Student: What are we starting from, and how does it sit?

Tutor: A nanobody facing the loops of plastocyanin from Dryopteris crassirhizoma. All structures and binding effects here are computed, not measured.

Student: Here are the sequences, with the nanobody numbered sequentially along its chain.

Target: AKVEVGDEVGNFKFYPDSITVSAGEAVEFTLVGETGHNIVFDIPAGAPGTVASELKAASMDENDLLSEDEPSFKAKVSTPGTYTFYCTPHKSANMKGTLTVK

Starting binder: EVQLVESGGGLVQPGGSLRLSCTASGMDLTLHFTGWYRQAPGNQRELAATIDPDGTPFYADSVKGRFTISRDKNTVYLQMNSLKPEDTAVYYCHLAVAIGEGDYVQYWGQGTQVTVSS

A model of the two together, with the target as the first chain:
């Protein structure tokens, strides 16, 4: 699955912002435009430690950004469920998406 | 029409400090995303720091701990400490104004040169 992160005009969005994948299927996030973005998964309250570890591994560091030199990031989540992800600098702008793992 | 005017750039030695200012006309900056991007020769512009409407700052890894973004109603600031030659760039003031449904209009200043050289 592929997701564009941002666009050429500078909107704070993921395209698409709702994705469904099979367990372990990769999602490739690719930067579009110059507005710096990242991808970080929310860790649900009470998530089992194995799920929390998966979501951390599927996330960029909060202080890291996609860039011209590193424009793509691949995430994998194997545990079925519905998970949310966001862009750290633009979280308050509702720059969020949903990943459903079947 | 929003105008963004930067000032405070200049030539400084490594380890030095500069304070950039960006004054906006016609906008309350505290209601919007504001920030600083920079562009070194031969590179695309990259985000250095941004501050959201709630006042929460974000810093790129390359500047975190050395740069501090702040703002008031009319002005956004970038305090740049412990400057390195790698910080040499044109610094652009940036404003993103929401127009609904996650869409934004972007405004850019003309840029102010920062040169860090011994």
């Amino acid at each position: 699955a592929k997701v564009e992160v941002g666009d050429e005009v500078g909107n704070f969005k993921f395209y698409p912002d709702s994705i469904t994948v099979s367990a372990g299927e990769a999602v490739e996030f690719t930067l579009v435009g110059e507005t710096g973005h990242n991808i970080v998964f929310d860790i649900p309250a009470g998530a089992p430690g194995t799920v929390a570890s998966e979501l951390k591994a599927a996330s960029m560091d909060e202080n890291d950004l996609l860039s011209e030199d590193e424009p793509s990031f691949k995430a994998k989540v194997s545990t079925p469920g519905t998970y949310t992800f966001y862009c750290t600098p633009h979280k308050s702008a509702n720059m969020k998406g949903t990943l459903t793992v079947k | 029409e929003v105008q963004l005017v930067e000032s405070g750039g200049g030539l400084v030695q490594p380890g030095g400090s500069l304070r950039l200012s960006c004054t906006a006309s016609g906008m309350d900056l505290t209601l919007h995303f504001t920030g600083w991007y920079r562009q070194a020769p031969g590179n695309q512009r990259e985000l250095a720091a941004t501050i959201d409407p709630d006042g929460t700052p974000f810093y790129a890894d390359s500047v975190k701990g050395r740069f501090t973004i702040s703002r008031d109603k009319n002005t956004v600031y970038l305090q740049m400490n412990s400057l390195k030659p790698e910080d040499t760039a044109v610094y652009y003031c940036h404003l993103a104004v929401a127009i609904g449904e996650g869409d934004y209009v972007q405004y850019w200043g003309q840029g102010t040169q920062v040169t860090v050289s011994s």

Tutor: The binder's CDR3 runs along target residues G10 to K13. Binder F33 and D52 meet the loop carrying target H90 and S92, while binder F58 lies against target N63, L65, T88 and P89. The framework contributes too, including a salt bridge from its R45 to target E34.

Student: Binder Q106 rests against target G10 and hydrogen-bonds to its backbone. Is predicted binding weaker or stronger with Q106D?

Tutor: Much weaker, with no reliable pose. Aspartate is shorter and lacks glutamine's amide donor, so it may be unable to keep that bond.

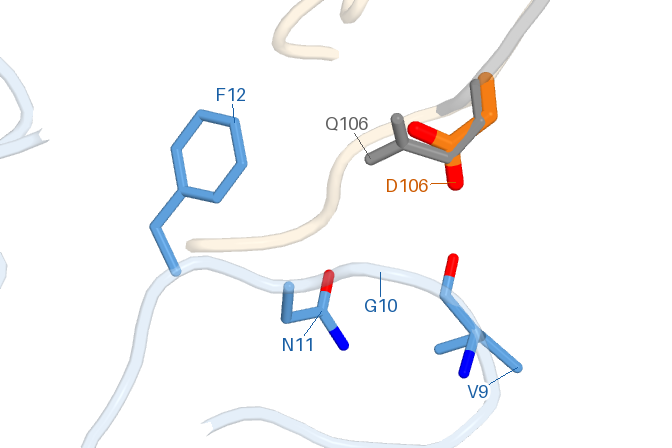
Q106D overlaid on the parent's pose near target G10 and N11, with the old side chain gray, the new one orange and target residues blue. Only one of the repeated predictions is pictured each time, with dashes for its possible hydrogen bonds; only those that persist from model to model count as bonds in the text.

Student: Binder F33 packs against target F12, H90 and A93, while G102 grazes target N11, F12 and K13. What is the expected outcome of F33V/G102V?

Tutor: Probably greatly diminished binding, and no convincing complex emerges. Losing the ring or crowding the glycine's position could each be responsible.

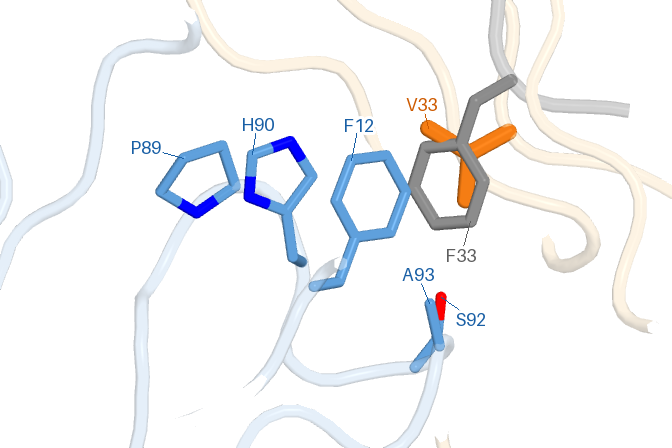
F33V beside target F12, H90 and A93.

Student: Binder Y104 touches target F12 and A93, and its backbone bonds to target N11. What is your best estimate for Y104S?

Tutor: It preserves binding, by this estimate, so the parent sequence, our best so far, stays. Serine keeps the N11 and F12 contacts and trades A93 for a hydrogen bond to target G10's backbone. The ring seems dispensable.

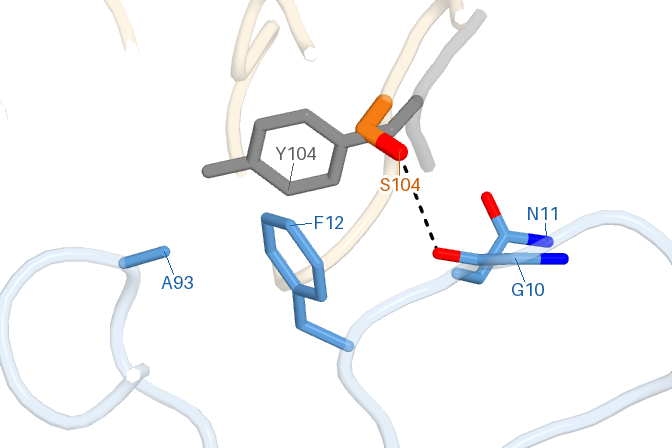
Y104S near target G10, N11, F12 and A93.

Student: Is predicted binding weaker or stronger with F33Y, at the ring against target F12, H90 and A93?

Tutor: Weaker. Tyrosine keeps that packing and adds hydrogen bonds to target S92 and the A93 backbone, so the contacts don't explain it. Perhaps burying the hydroxyl costs more than those bonds repay.

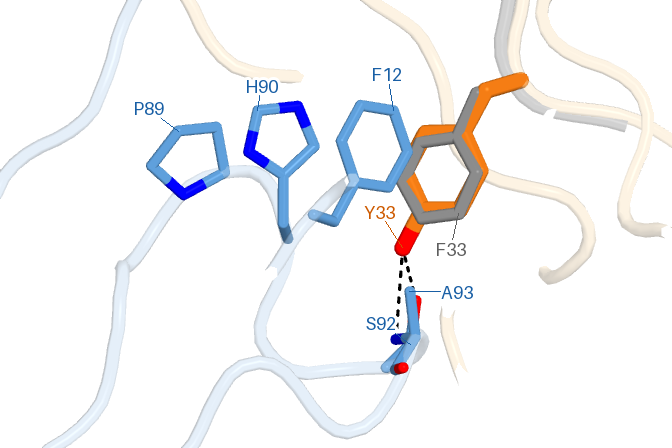
F33Y among target F12, H90, S92 and A93.

Student: Binder D103 touches target N11 and salt-bridges to K13, beside Y104 on target N11, F12 and A93. What do you expect from D103E/Y104N?

Tutor: Probably improved binding, and this variant becomes the parent sequence. E103 keeps the bridge and also packs against K13. N104 gives up A93 and bonds to target G10's backbone, while binder E101 loses its backbone bond to K13. Glutamate's reach may help, but neither mutation can be credited alone.

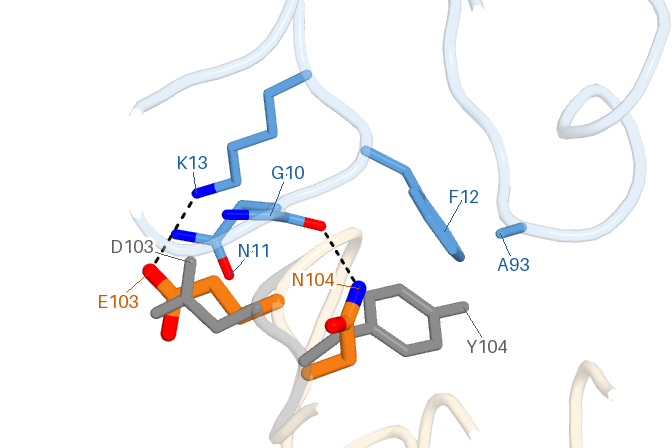
D103E/Y104N along target G10 to K13.

Student: Binder Y59 only brushes target N63. Would you estimate that Y59L strengthens, weakens or preserves binding?

Tutor: Strengthens, by this estimate, and it is carried forward. The backbones of binder L59 and D61 now hydrogen-bond to N63. Leucine may act indirectly, letting this stretch settle closer.

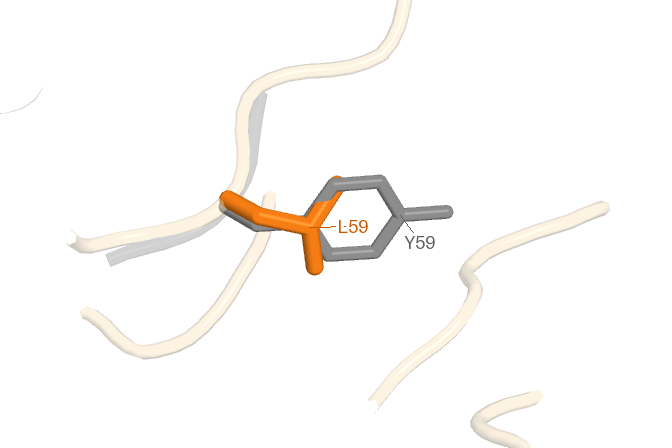
Y59L, with no target residue close enough to be drawn.

Student: Binder E103 lies against target N11 and K13, pairing with the lysine's charge. Weaker or stronger with E103G?

Tutor: Weaker, in the prediction. Glycine scarcely reaches N11, and losing the salt bridge and packing is the likely cost.

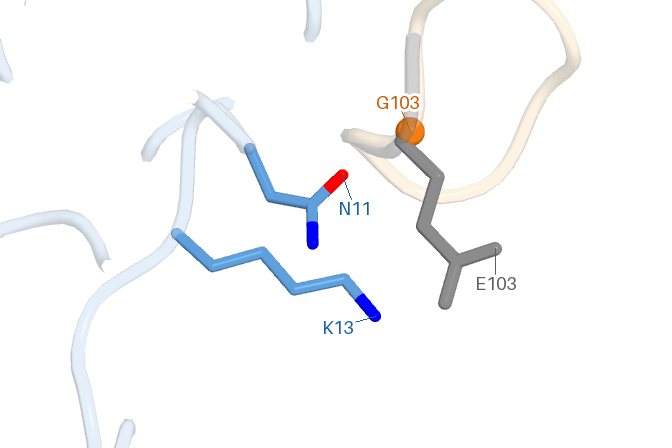
E103G near target N11 and K13.

Student: Binder D52 hydrogen-bonds to target S92, and G102 now shares a backbone bond with target F12. What is expected of D52Q/G102I?

Tutor: Probably sharply diminished binding, without a dependable pose. Glutamine might overshoot S92, or isoleucine might distort the CDR3 backbone. The pair doesn't tell us which.

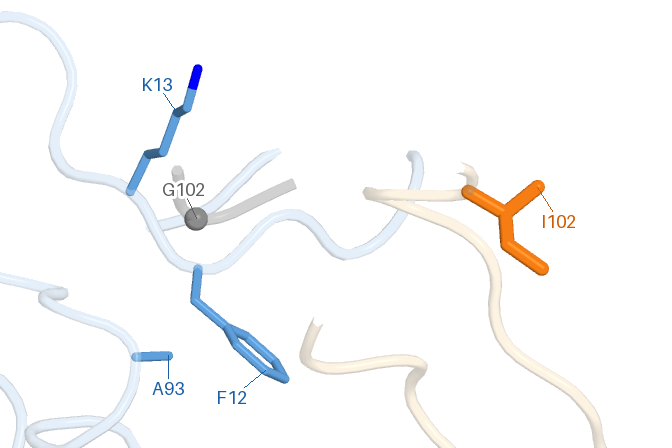
G102I overlaid on the parent's pose near target F12, K13 and A93.

Student: What is your estimate for E103A, at the glutamate touching target N11 and bridging to K13?

Tutor: It weakens binding, by this estimate. Alanine makes only glancing contact with either. Since both alanine and glycine fall short, the missing charge and reach are likelier causes than added flexibility.

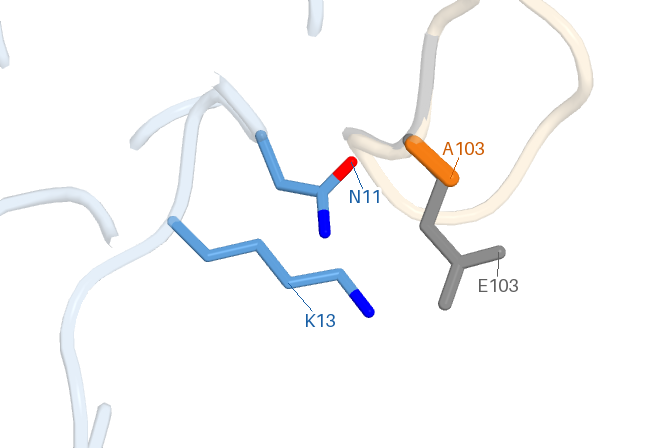
E103A beside target N11 and K13.

Student: And F33L, replacing the ring on target F12, H90 and A93: weaker or stronger?

Tutor: Far weaker, as modelled. Leucine keeps only H90. Binder L47 picks up target P89, but hydrogen bonds from binder Q44, D52 and L59 to target E68, S92 and N63 disappear. The flat ring apparently helps seat the whole interface.

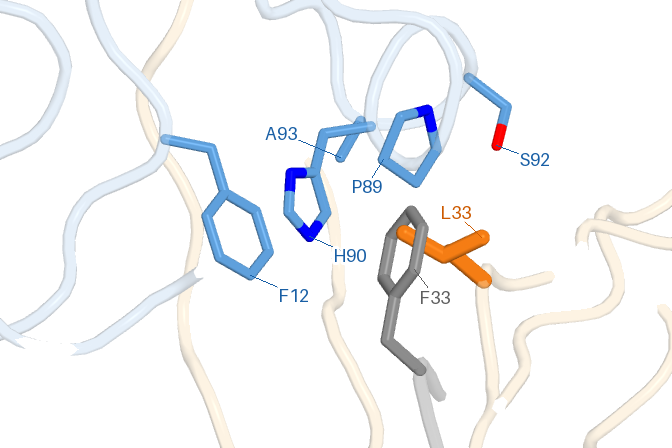
F33L near target F12, H90 and A93.

Student: Binder D52 bonds to target S92, while N104 bonds to target G10 and N11 and touches F12. What is the expected outcome of D52Y/N104M?

Tutor: Probably a large loss of binding, with no trustworthy placement. Both mutations exchange a compact polar side chain for a bulkier, greasier one, and either could be the cause.

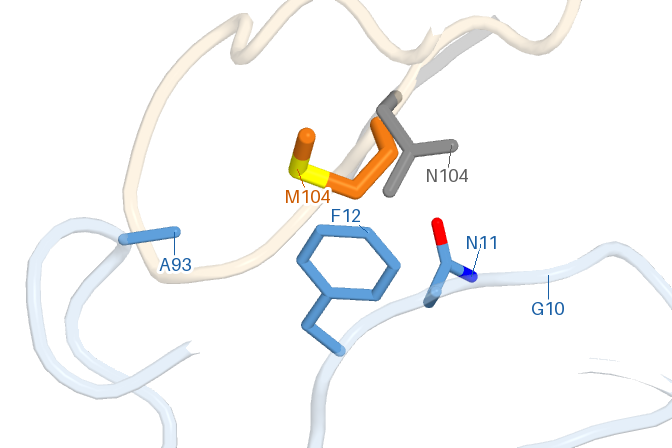
N104M near target G10, N11 and F12.

Student: Binder F58 spans target N63, L65, T88 and P89. What is your best estimate for F58I?

Tutor: It weakens binding greatly, by this estimate, leaving the pose uncertain. A branched side chain may not cover that patch as a ring does.

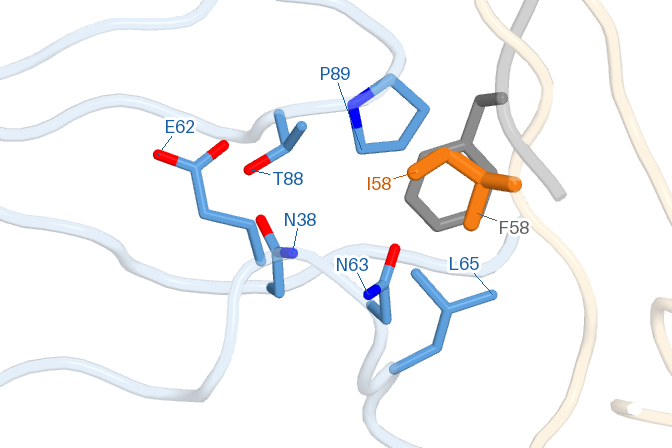
F58I near target N63, L65, T88 and P89.

Student: Weaker or stronger with F58M, on that same patch?

Tutor: Much weaker, the prediction says. Methionine reaches the same residues, and binder K64 gains a bond to target N63's backbone. However, binder L47 leaves target G36 and L65, and binder Q44 loses its bond to target E68. The ring's shape may hold the neighboring framework in position.

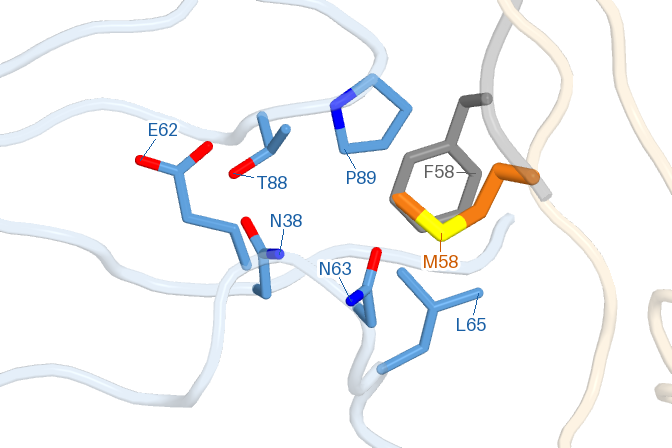
F58M against target N63, L65, T88 and P89.

Student: With binder D52 bonded to target S92, and E103 on target N11 and K13, what do you expect from D52R/E103N?

Tutor: Probably severely diminished binding, and no clear pose. Asparagine cannot form the salt bridge, and arginine puts a long, positive side chain where a short acid sat. Their effects can't be separated.

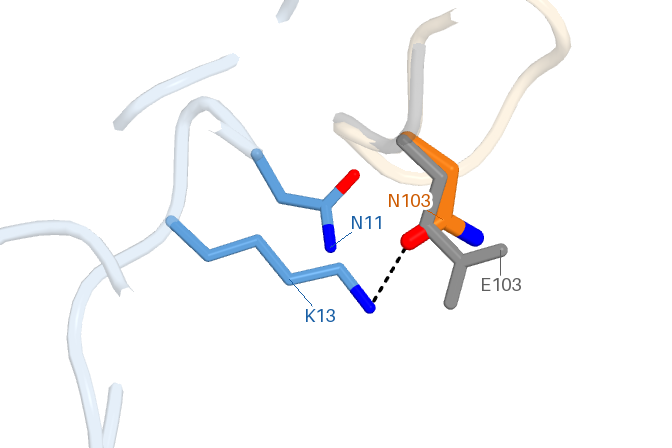
E103N beside target N11 and K13.

Student: How would you estimate F58D, at the ring covering target N63, L65, T88 and P89?

Tutor: It weakens binding drastically, by this estimate, and yields no credible complex. A small charged group is probably a poor partner for leucine and proline.

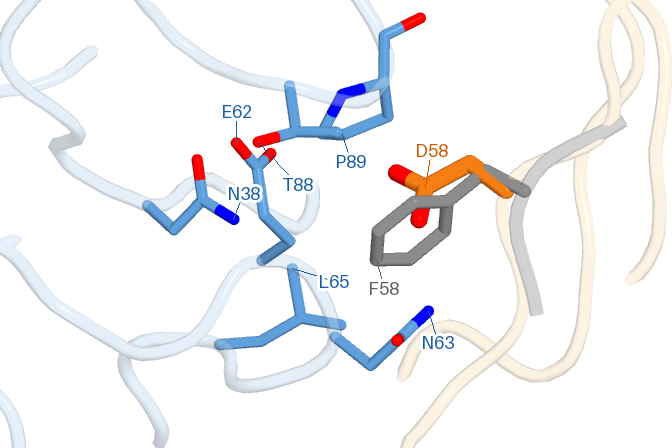
F58D overlaid on the parent's pose near target N63, L65, T88 and P89.

Student: Binder A96 touches target F12. Is F58V/A96W, which also replaces the ring on the target's L65 patch, weaker or stronger?

Tutor: Far weaker by prediction, with the placement unresolved. Valine likely underfills the patch and tryptophan may collide with F12, though neither is isolated here.

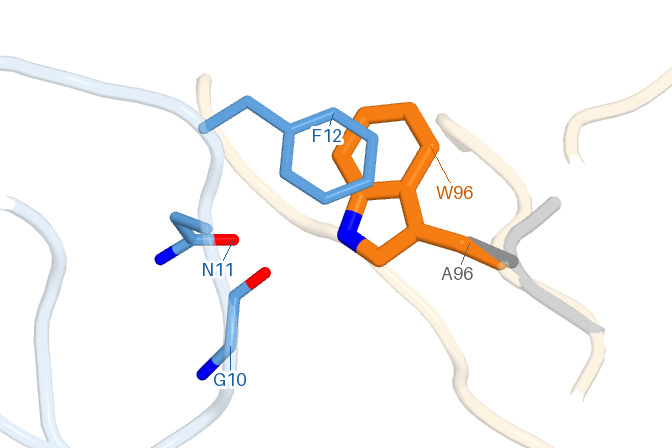
A96W overlaid on the parent's pose near target G10, N11 and F12.

Student: What is the expected outcome of A96D alone, at the methyl group against target F12?

Tutor: Probably much diminished binding, and no pose is well supported. Aspartate would press a charge against a nonpolar ring, likely with little water to stabilize it.

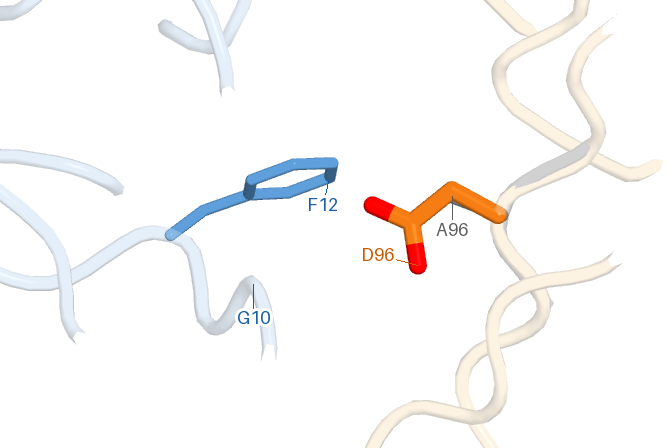
A96D overlaid on the parent's pose near target G10 and F12.

Student: Binder L59 bonds through its backbone to target N63, and N104 contacts target G10, N11 and F12. What is your estimate for restoring both tyrosines, L59Y/N104Y?

Tutor: It weakens binding, by this estimate. Y59 merely skims N63, Y104 regains target A93 but loses the G10 bond, and binder E103 no longer bridges to target K13. That bridge may depend on its surroundings.

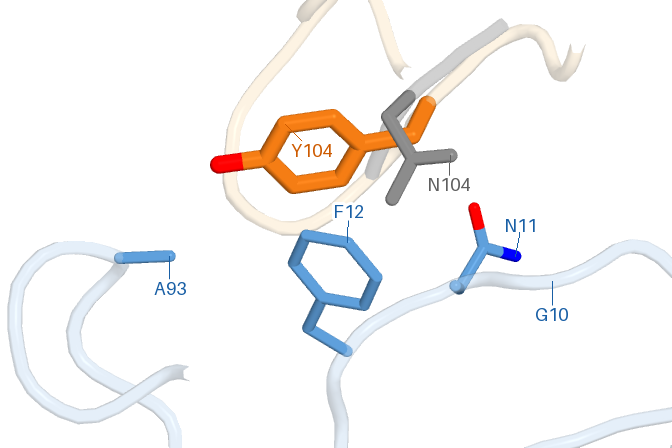
N104Y near target G10, N11, F12 and A93.

Student: Which design comes out best?

Tutor: The one with Y59L/D103E/Y104N. It is predicted to bind better than the start, with moderate confidence in the interface.

Final binder: EVQLVESGGGLVQPGGSLRLSCTASGMDLTLHFTGWYRQAPGNQRELAATIDPDGTPFLADSVKGRFTISRDKNTVYLQMNSLKPEDTAVYYCHLAVAIGEGENVQYWGQGTQVTVSS

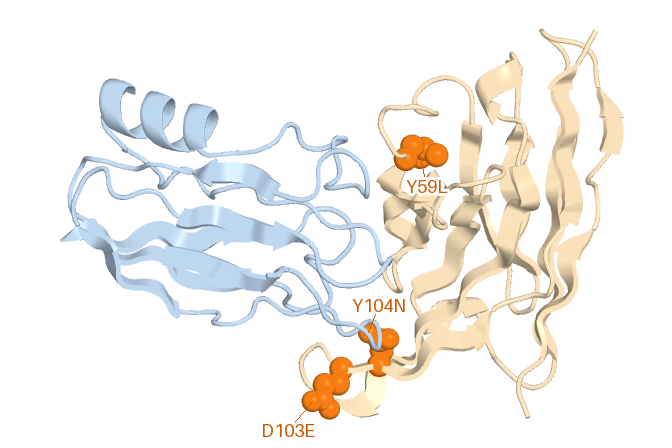
The final complex, with the target pale blue, the binder pale orange and the side chains changed by Y59L/D103E/Y104N as orange spheres.

Student: So what does this target want from a binder?

Tutor: The predictions favor phenylalanine at binder 33, against target F12, H90 and A93, and at 58, over target L65 and P89. Along target G10 to K13, they favor alanine at 96, glutamate at 103 to reach the lysine, and glutamine at 106. Position 104 accommodates a compact polar residue, and leucine at 59 goes with backbone bonding to target N63. Binder D52 and G102 seem worth keeping, though they were only changed alongside other mutations.

The predictions argue against replacing either phenylalanine, even with another hydrophobic residue, putting aspartate at 96 or 106, or trimming away the acid at 103. Extra hydrogen bonds alone do not guarantee better predicted binding.